# Side-chain swaps in a minibinder against a transcriptional regulator

The target is a transcriptional regulator, or possibly one domain of it.

Target sequence: MNARPIDRRAAESYATWFKALSDRTRVRILNLLALAAEPMSVGEIVNRLSVGQSTVSHHLKLLADARFVRRERRGTSMLYSINVACVACFPSAADAVMGRPAASV

Starting binder sequence: SSAKAEKLEELLDRLEELYEELEEELEEIIETPPGTPERKKKVEKFEEKFAEFRKTFFEILKV

In silico complex, binder last:
């Protein structure tokens, strides 16, 4: 495996993407959304997981930023669902390590 | 069900364990000079563990 120079900062982006899965509650949210028949509101997720609303909202933003979940507005509600395309494209180990370590220190 | 809830907790525990191990292995790779056989072996070990992490994650999405 050859690490590439700075132009391979995409691997650092994959590491950041990978870090979205470092939190047990975020992974529980993904499990819940993956099994849900319909998109869910923050309130529905809060009720199912017994986790505070501000915490759930924060995790959903991180998951949306990492493209694990999709947001959609229906009326006055914001609904969340699993992003099937992104989950199906889960990066390989090679993608995860293709970045370079910092230049020799 | 209770069996599914128990299975989910086991998988979450395993995923957390794998995540922590993968972070450590990645740091070891970064500290190893590029182009060495030692680094190649560390990358191969990382790849095997990452495959297990990926498998565990997809199992979680089905429980």
């Amino acid at each position: 495996m050859n690490a590439r120079p700075i132009d391979r900062r995409a691997a650092e982006s994959y590491a950041t993407w990978f870090k979205a899965l470092s939190d047990r509650t975020r992974v529980r949210i993904l499990n819940l959304l993956a099994l849900a028949a319909e998109p869910m509101s923050v309130g529905e997720i809060v009720n199912r997981l017994s986790v505070g609303q501000s915490t759930v909202s924060h995790h959903l933003k991180l998951l949306a930023d990492a493209r694990f979940v999709r947001r959609e507005r229906r009326g006055t509600s914001m609904l969340y669902s699993i992003n099937v395309a992104c989950v199906a494209c889960f990066p390989s180990a090679a993608d995860a390590v293709m970045g370079r370590p910092a230049a020799s220190v | 069900s209770s069996a599914k809830a128990e299975k989910l907790e086991e998988l979450l525990d395993r995923l957390e364990e794998l995540y922590e191990e993968l972070e450590e292995e990645l740091e070891e790779i970064i500290e190893t000079p590029p182009g060495t056989p030692e680094r190649k072996k560390k990358v191969e070990k990382f790849e095997e563990k990452f495959a297990e992490f990926r498998k565990t994650f997809f199992e979680i999405l089905k429980v």

All structures and outcomes described here are computed predictions, and none has been confirmed by experiment.

## Y19N and R39Y

With Y19N and R39Y, the modelled interaction gets stronger than in the starting design. In the binder's first helix, Tyr19 lies against target Phe18, Lys19 and Ser22. The smaller Asn19 gives up Lys19 but hydrogen-bonds to the backbone of Phe18, while binder Phe46 moves from target Val97 to Phe18. Position 39, in the second helix, has no lasting contact before or after. The new hydrogen bond may help, though neither swap is tested alone. This candidate becomes the current lead.

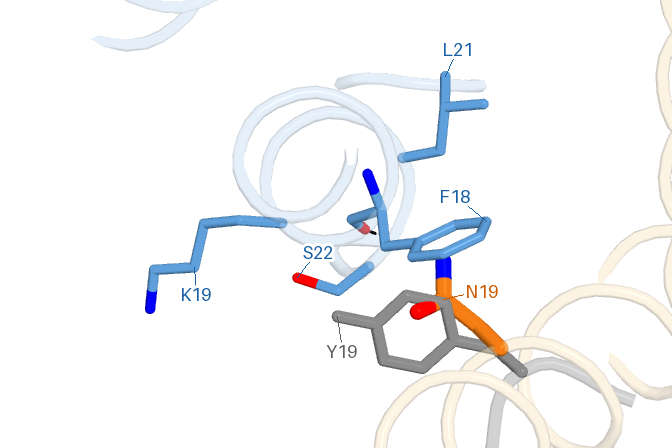
Y19N beside target Phe18, Lys19 and Ser22, with the old side chain gray, the new one orange and target residues blue. Each close-up shows one of several predicted models, with close polar atoms joined by dashes; only those that persist from model to model count as bonds in the text.

## E9W, L12E, P34N and F46G

Together, E9W, L12E, P34N and F46G are predicted to impair binding severely, and are discarded. Binder Trp9 cannot form the salt bridges that Glu9 makes with target Arg24 and Arg28. Binder Glu12 gains one with Arg24, but puts a charge against the nonpolar target Val27. Gly46 removes the binder ring resting on target Phe18. These changes seem to outweigh a new hydrogen bond from Asn34, in the binder's loop, to the backbone of target Ala3.

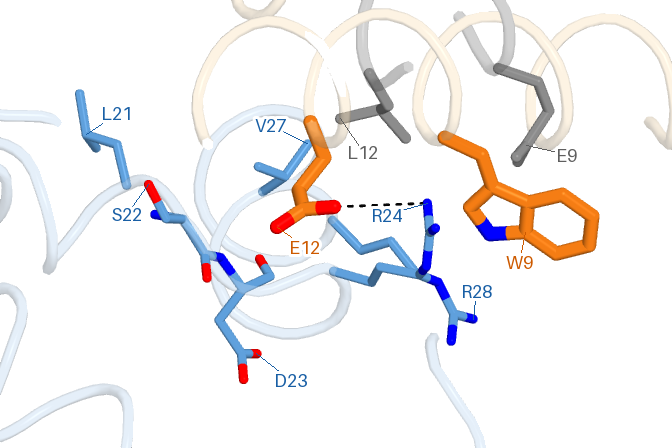
L12E and E9W near target Asp23, Arg24, Val27 and Arg28.

## L8I and E16R

After L8I and E16R, computed binding goes down, so the current lead stays. In the binder's first helix, Leu8 rests against target Asn31, which the differently branched Ile8 only grazes. Binder Arg16 loses the salt bridge between Glu16 and target Arg24 and finds no other partner. This candidate cannot separate the change of shape from the reversal of charge.

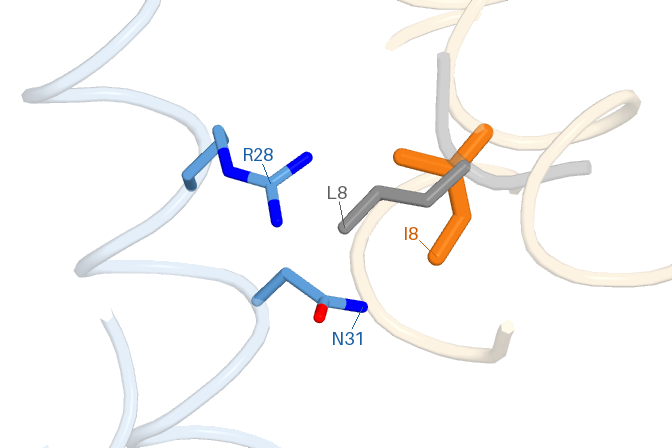
L8I beside target Arg28 and Asn31.

## I29T, E47N, I60G and V63L

The combination of I29T, E47N, I60G and V63L makes the modelled interaction much weaker and is dropped. The candidate cannot be placed reliably, so only the old contacts offer clues. Binder Ile60 covers target Val27 and Glu47 lies against target Ala93 and Ala94, whereas binder Ile29 and Val63 make little or no contact. Glycine at 60 removes a nonpolar side chain and tends to destabilize helices, making it a plausible contributor.

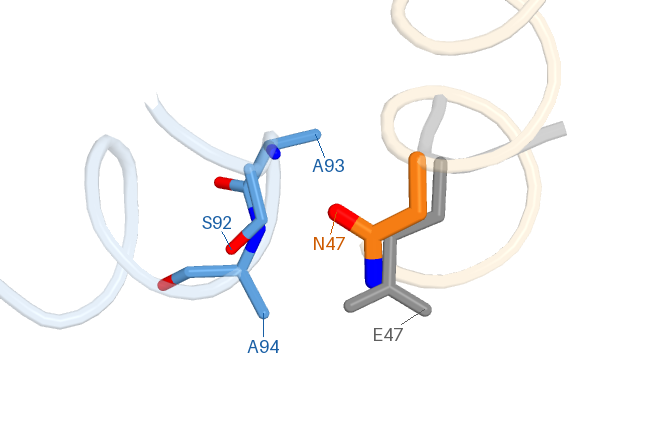
E47N, laid onto the earlier design's pose, near target Ser92, Ala93 and Ala94.

## E9N and L12N

With E9N and L12N, computed binding falls steeply, and neither swap is kept. The neutral binder Asn9 loses the salt bridges to target Arg24 and Arg28. Binder Asn12 still meets target Arg24 and Val27 but no longer reaches Arg28, and binder Leu15 comes away from Val27. This patch appears to favor an acid for the arginines' charged tips and a nonpolar residue along their carbon stems.

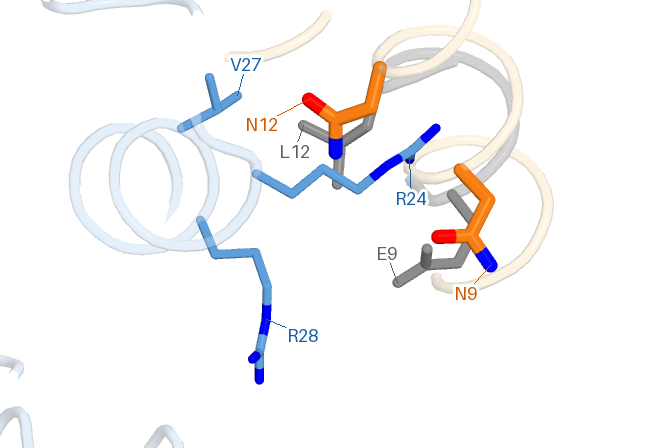
L12N and E9N facing target Arg24, Val27 and Arg28.

## L22F, Y39L, F50Y and L61A

A candidate carrying L22F, Y39L, F50Y and L61A is predicted to bind far more weakly and is set aside. Its position on the target is uncertain. In the current lead, Leu22 touches target Phe18, Phe50 sits among target Phe18 and residues 90 to 93, and Leu61 covers target Leu30 and Ala34. Extra bulk at 22, a hydroxyl at 50 or a shorter side chain at 61 could each disturb this largely nonpolar fit.

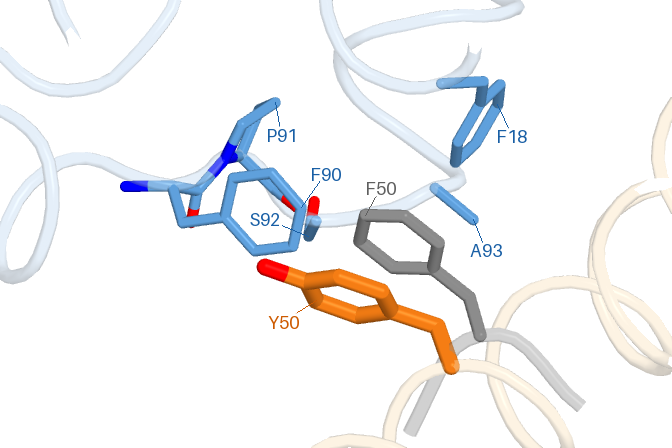
F50Y, laid onto the earlier design's pose, among target Phe18, Phe90, Pro91 and Ala93.

## E16K and R54K

E16K and R54K leave computed binding about level, and the current lead stands. Binder Lys54 leans on target Phe90 just as arginine does. Binder Lys16 forfeits the salt bridge to target Arg24 and merely brushes target Ser22. That bridge therefore looks dispensable, which hints that L8I mattered in the earlier pairing with E16R, although lysine and arginine need not behave alike.

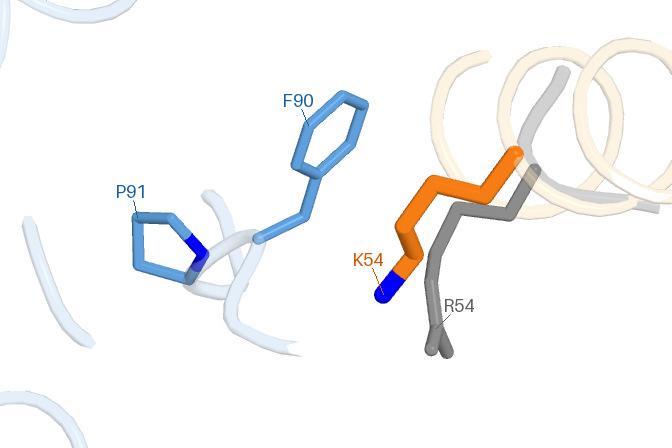
R54K next to target Phe90 and Pro91.

## L26R, P34E, E47N and F58W

Under L26R, P34E, E47N and F58W, the modelled interaction gets weaker, and the swaps are not retained. Binder Leu26 lightly touches target Ala11 and Phe18, whereas Arg26 lies against target Val97. Binder Asn47 largely withdraws from target Ala93 and Ala94, Glu34 skims target Arg4, and Trp58 adds target Ala88 to its contact with Val87. Binder Asn19 and Glu23 both stop packing against target Phe18, which may account for part of the decline.

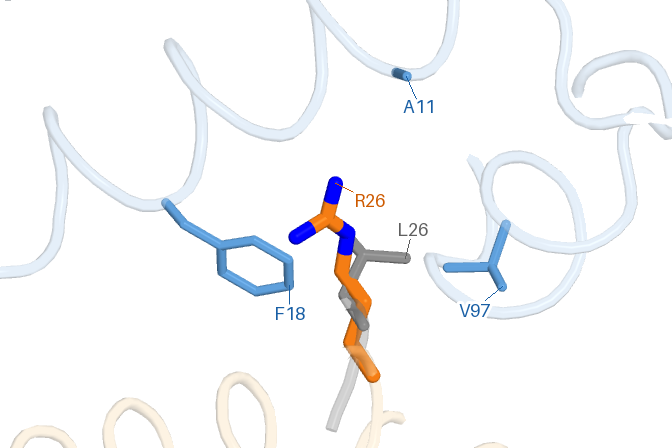
L26R with target Ala11, Phe18 and Val97.

## L12Q and F58V

The pair L12Q and F58V is predicted to impair binding and is rejected. Binder Gln12 hydrogen-bonds to the backbone of target Arg24 but loses contact with Arg28, which also loses its salt bridge from binder Glu9. As in the other candidates with a polar residue at 12, binder Leu15 leaves target Val27, suggesting that Leu12 helps seat this stretch of helix. The short binder Val58 hardly reaches target Val87 and may share the cost.

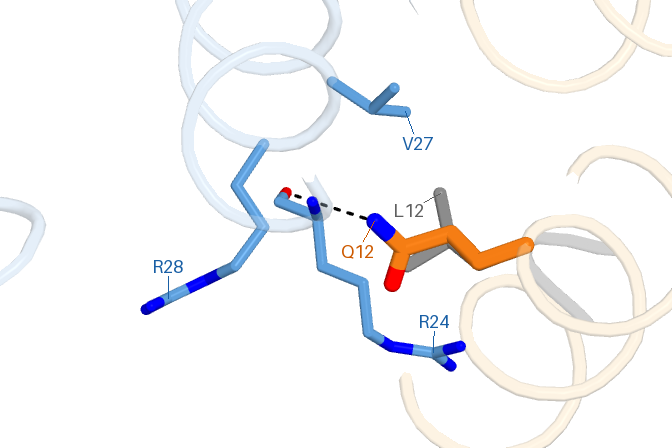
L12Q against target Arg24, Val27 and Arg28.

## F50L and I60Y

F50L with I60Y sends computed binding sharply down, leaving the current lead in place. No dependable binding arrangement emerges, so the cause must be inferred. Binder Leu50 lacks the ring that lies against target Phe18 and Phe90, and binder Tyr60 may be too large for the space isoleucine occupies beside target Val27.

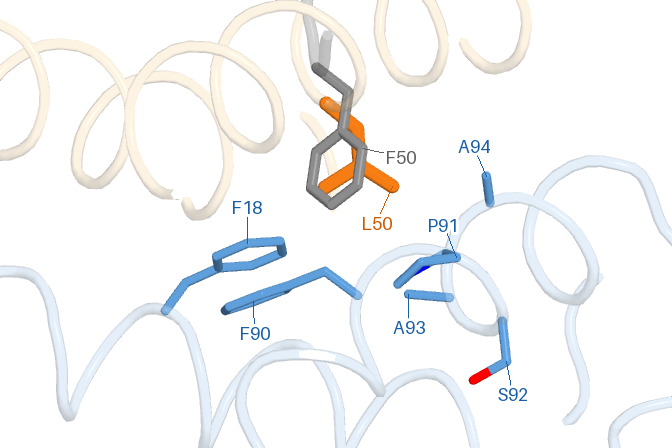
F50L among target Phe18, Phe90, Pro91 and Ala93.

## L22V, E23T, F53Y and R54A

L22V, E23T, F53Y and R54A are together predicted to improve binding, and this candidate becomes the current lead. Binder Val22 stays on target Phe18, while Thr23 mostly releases it. Binder Tyr53 keeps a ring against target Phe18, Leu21 and Phe90, and Ala54 still meets Phe90. These local contacts do not explain the gain.

Elsewhere, binder Tyr39 now rests on target Pro5, and Leu26, Phe46 and Phe50 of the new lead all reach target Tyr14. Smaller side chains may let the helices settle differently, but no single swap can be credited.

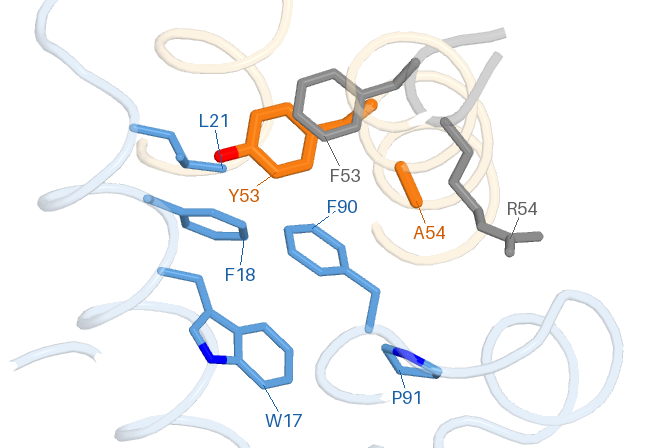
F53Y and R54A beside target Phe18, Leu21 and Phe90.

## D13N and A54S

With D13N and A54S, the modelled interaction is essentially unchanged, and the current lead is retained. Binder Asn13 trades a salt bridge with target Arg24 for a hydrogen bond, and binder Glu9 loses its backbone hydrogen bond to that arginine. Binder Ser54 touches target Phe90 as alanine does. A charge at 13 seems optional, perhaps because other binder acids remain nearby.

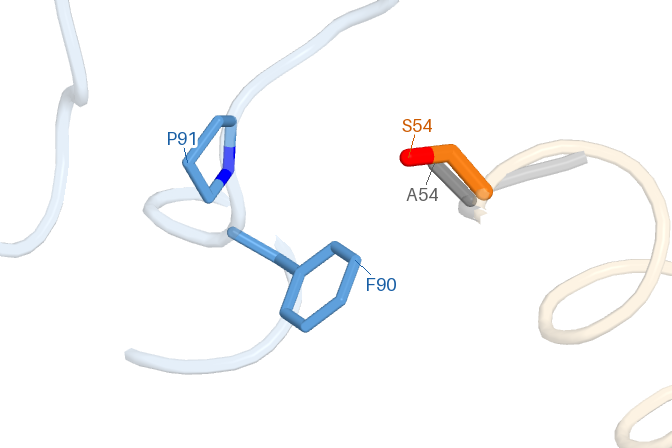
A54S next to target Phe90 and Pro91.

## V22A and F58L

V22A and F58L make no appreciable difference to predicted binding and are not carried forward. Even alanine at binder position 22 reaches target Phe18. Binder Phe58 lies against target Val87 and Phe90, whereas Leu58 keeps only a glancing contact with Val87, so the ring at 58 apparently adds little in this design.

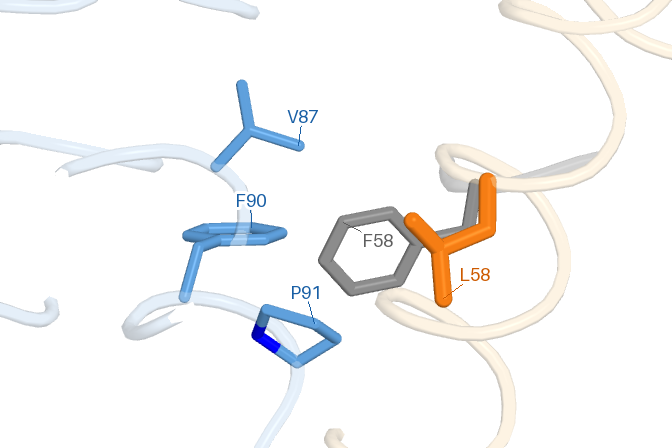
F58L near target Val87, Phe90 and Pro91.

## E47D and F58M

After E47D and F58M, computed binding holds steady, so the current lead remains. In that lead, Glu47 has no persistent target contact. Binder Asp47 comes close to the like-charged target Asp95, with no evident net penalty. Binder Met58 keeps target Val87 but not Phe90, again suggesting some freedom among nonpolar side chains here.

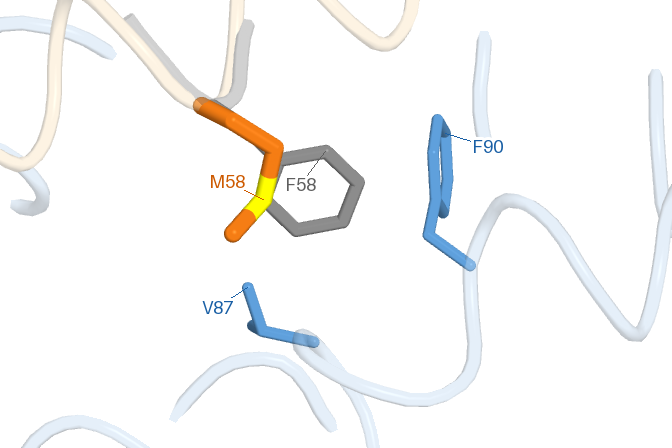
F58M beside target Val87 and Phe90.

## F46R and E47R

The adjacent swaps F46R and E47R weaken the modelled interaction greatly and are discarded. Binder Phe46 nestles against target Tyr14 and Phe18, while Arg46 makes no stable contact. Binder Arg47 reaches target Met98 but approaches the positive target Arg100. Binder Phe50 also loses target Tyr14 and Phe90. Disruption of the aromatic cluster, possibly with charge repulsion, probably outweighs the new contacts elsewhere.

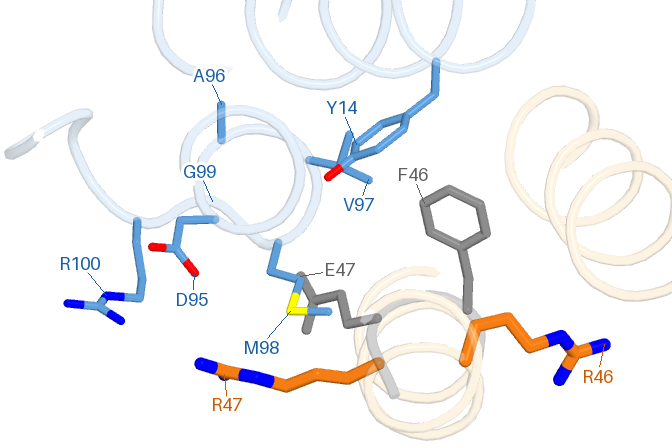
E47R and F46R with target Tyr14, Met98 and Arg100.

## L26V, F50M, A54Y and I60Q

Combining L26V, F50M, A54Y and I60Q is predicted to impair binding heavily, and the current lead stays. The candidate has no trustworthy placement. In the lead, Leu26 spans target Ala11, Tyr14, Ala15 and Phe18, a surface that valine may not cover. The other swaps remove the binder's ring at 50, add bulk beside target Phe90 and offer a polar amide to target Val27. Any of them could contribute.

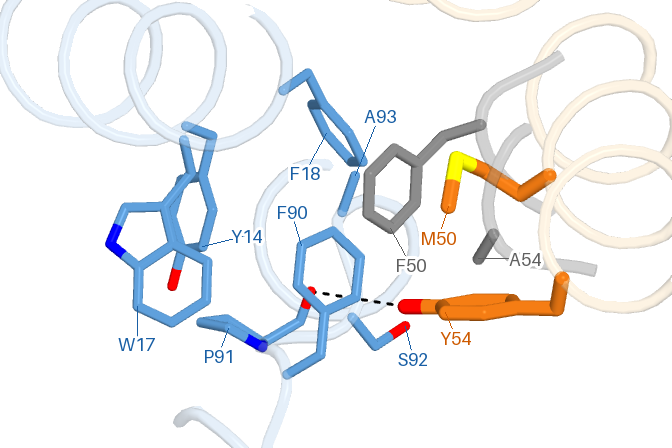
F50M and A54Y among target Tyr14, Phe18 and Phe90.

## E9D and K62R

E9D and K62R leave the modelled interaction about as strong as before and are not adopted. The shorter binder Asp9 keeps the salt bridge to target Arg24, but loses the backbone hydrogen bond and the bridge to target Arg28. Binder position 62 only brushes target Leu35 with either side chain. An acid at 9 that reaches Arg24 may thus be sufficient.

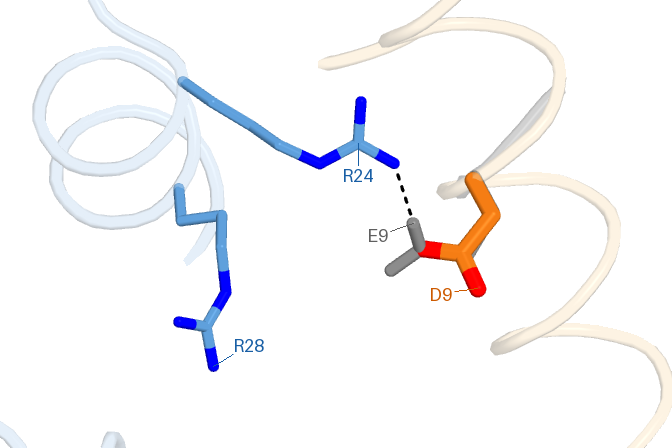
E9D facing target Arg24 and Arg28.

## E9M, E47T, F57M and L61I

With E9M, E47T, F57M and L61I, computed binding drops far below that of the current lead, and the candidate is rejected. Its contacts cannot be assigned with confidence. In the lead, Phe57 fits against target Leu21, Leu30 and Phe68, and Leu61 against target Leu30, Ala34 and Ile82. Both replacements remain nonpolar, so shape may matter here, but losing the acid at binder position 9 is an equally possible cause.

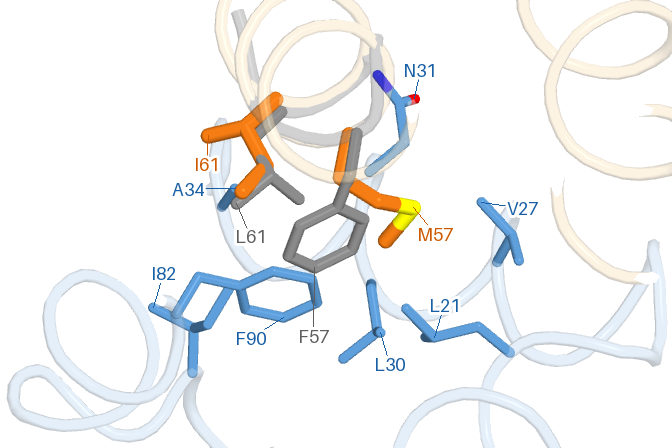
L61I and F57M, laid onto the earlier design's pose, near target Leu21, Leu30, Ala34 and Ile82.

## Y53F and A54R

Y53F and A54R restore the starting residues at these positions with little effect on predicted binding, so the current lead is kept. Binder Phe53 meets target Phe18, Leu21 and Phe90 as tyrosine does, and binder Arg54 adds a hydrogen bond to the backbone of Phe90. The tyrosine hydroxyl seems unnecessary, and the earlier gain may owe more to L22V, E23T or both.

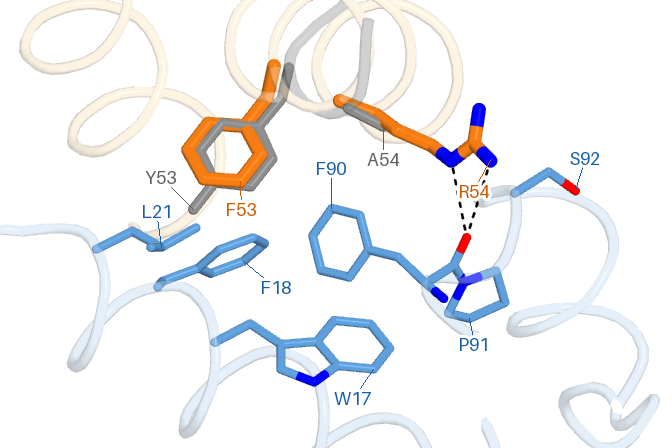
Y53F and A54R beside target Phe18, Leu21 and Phe90.

## The final design and what the target favors

The best design overall carries Y19N, L22V, E23T, R39Y, F53Y and R54A. It is predicted to bind more strongly than the starting design, and its interface is modelled with confidence.

Final binder sequence: SSAKAEKLEELLDRLEELNEEVTEELEEIIETPPGTPEYKKKVEKFEEKFAEYAKTFFEILKV

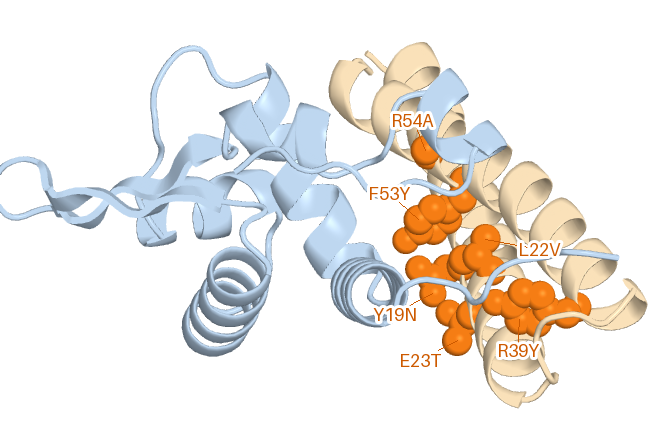
The whole final complex, with the target pale blue, the binder pale orange and side chains that differ from the start as orange spheres.

The predictions favor a broad nonpolar face on the binder's second helix. Aromatic rings at binder positions 46, 50 and 53 engage the patch formed by target Tyr14, Phe18 and Phe90, and binder Phe57, Ile60 and Leu61 extend the face across target Leu21, Val27, Leu30 and Ala34. Every candidate altering 46, 50, 57, 60 or 61 has much weaker computed binding, though always with other swaps present.

On the first helix, the predictions favor leucine at 12 and an acid at 9, facing target Arg24, Val27 and Arg28, and probably leucine at 8 and 26. Compact residues at binder positions 19, 22 and 23 appear to suit the surroundings of target Phe18, where Asn19 supplies a hydrogen bond. In the final model, binder Tyr39 also hydrogen-bonds to the backbone of target Arg4 and Ile6, although its separate contribution is unknown.

Binder positions 13, 16, 54 and 62 tolerate some change, and 58 accepts leucine or methionine. The changes to avoid, as far as these predictions go, are polar residues at 12, loss of the acid at 9, glycine or arginine in place of Phe46, and reshaping of the nonpolar side chains at 50, 57, 60 and 61.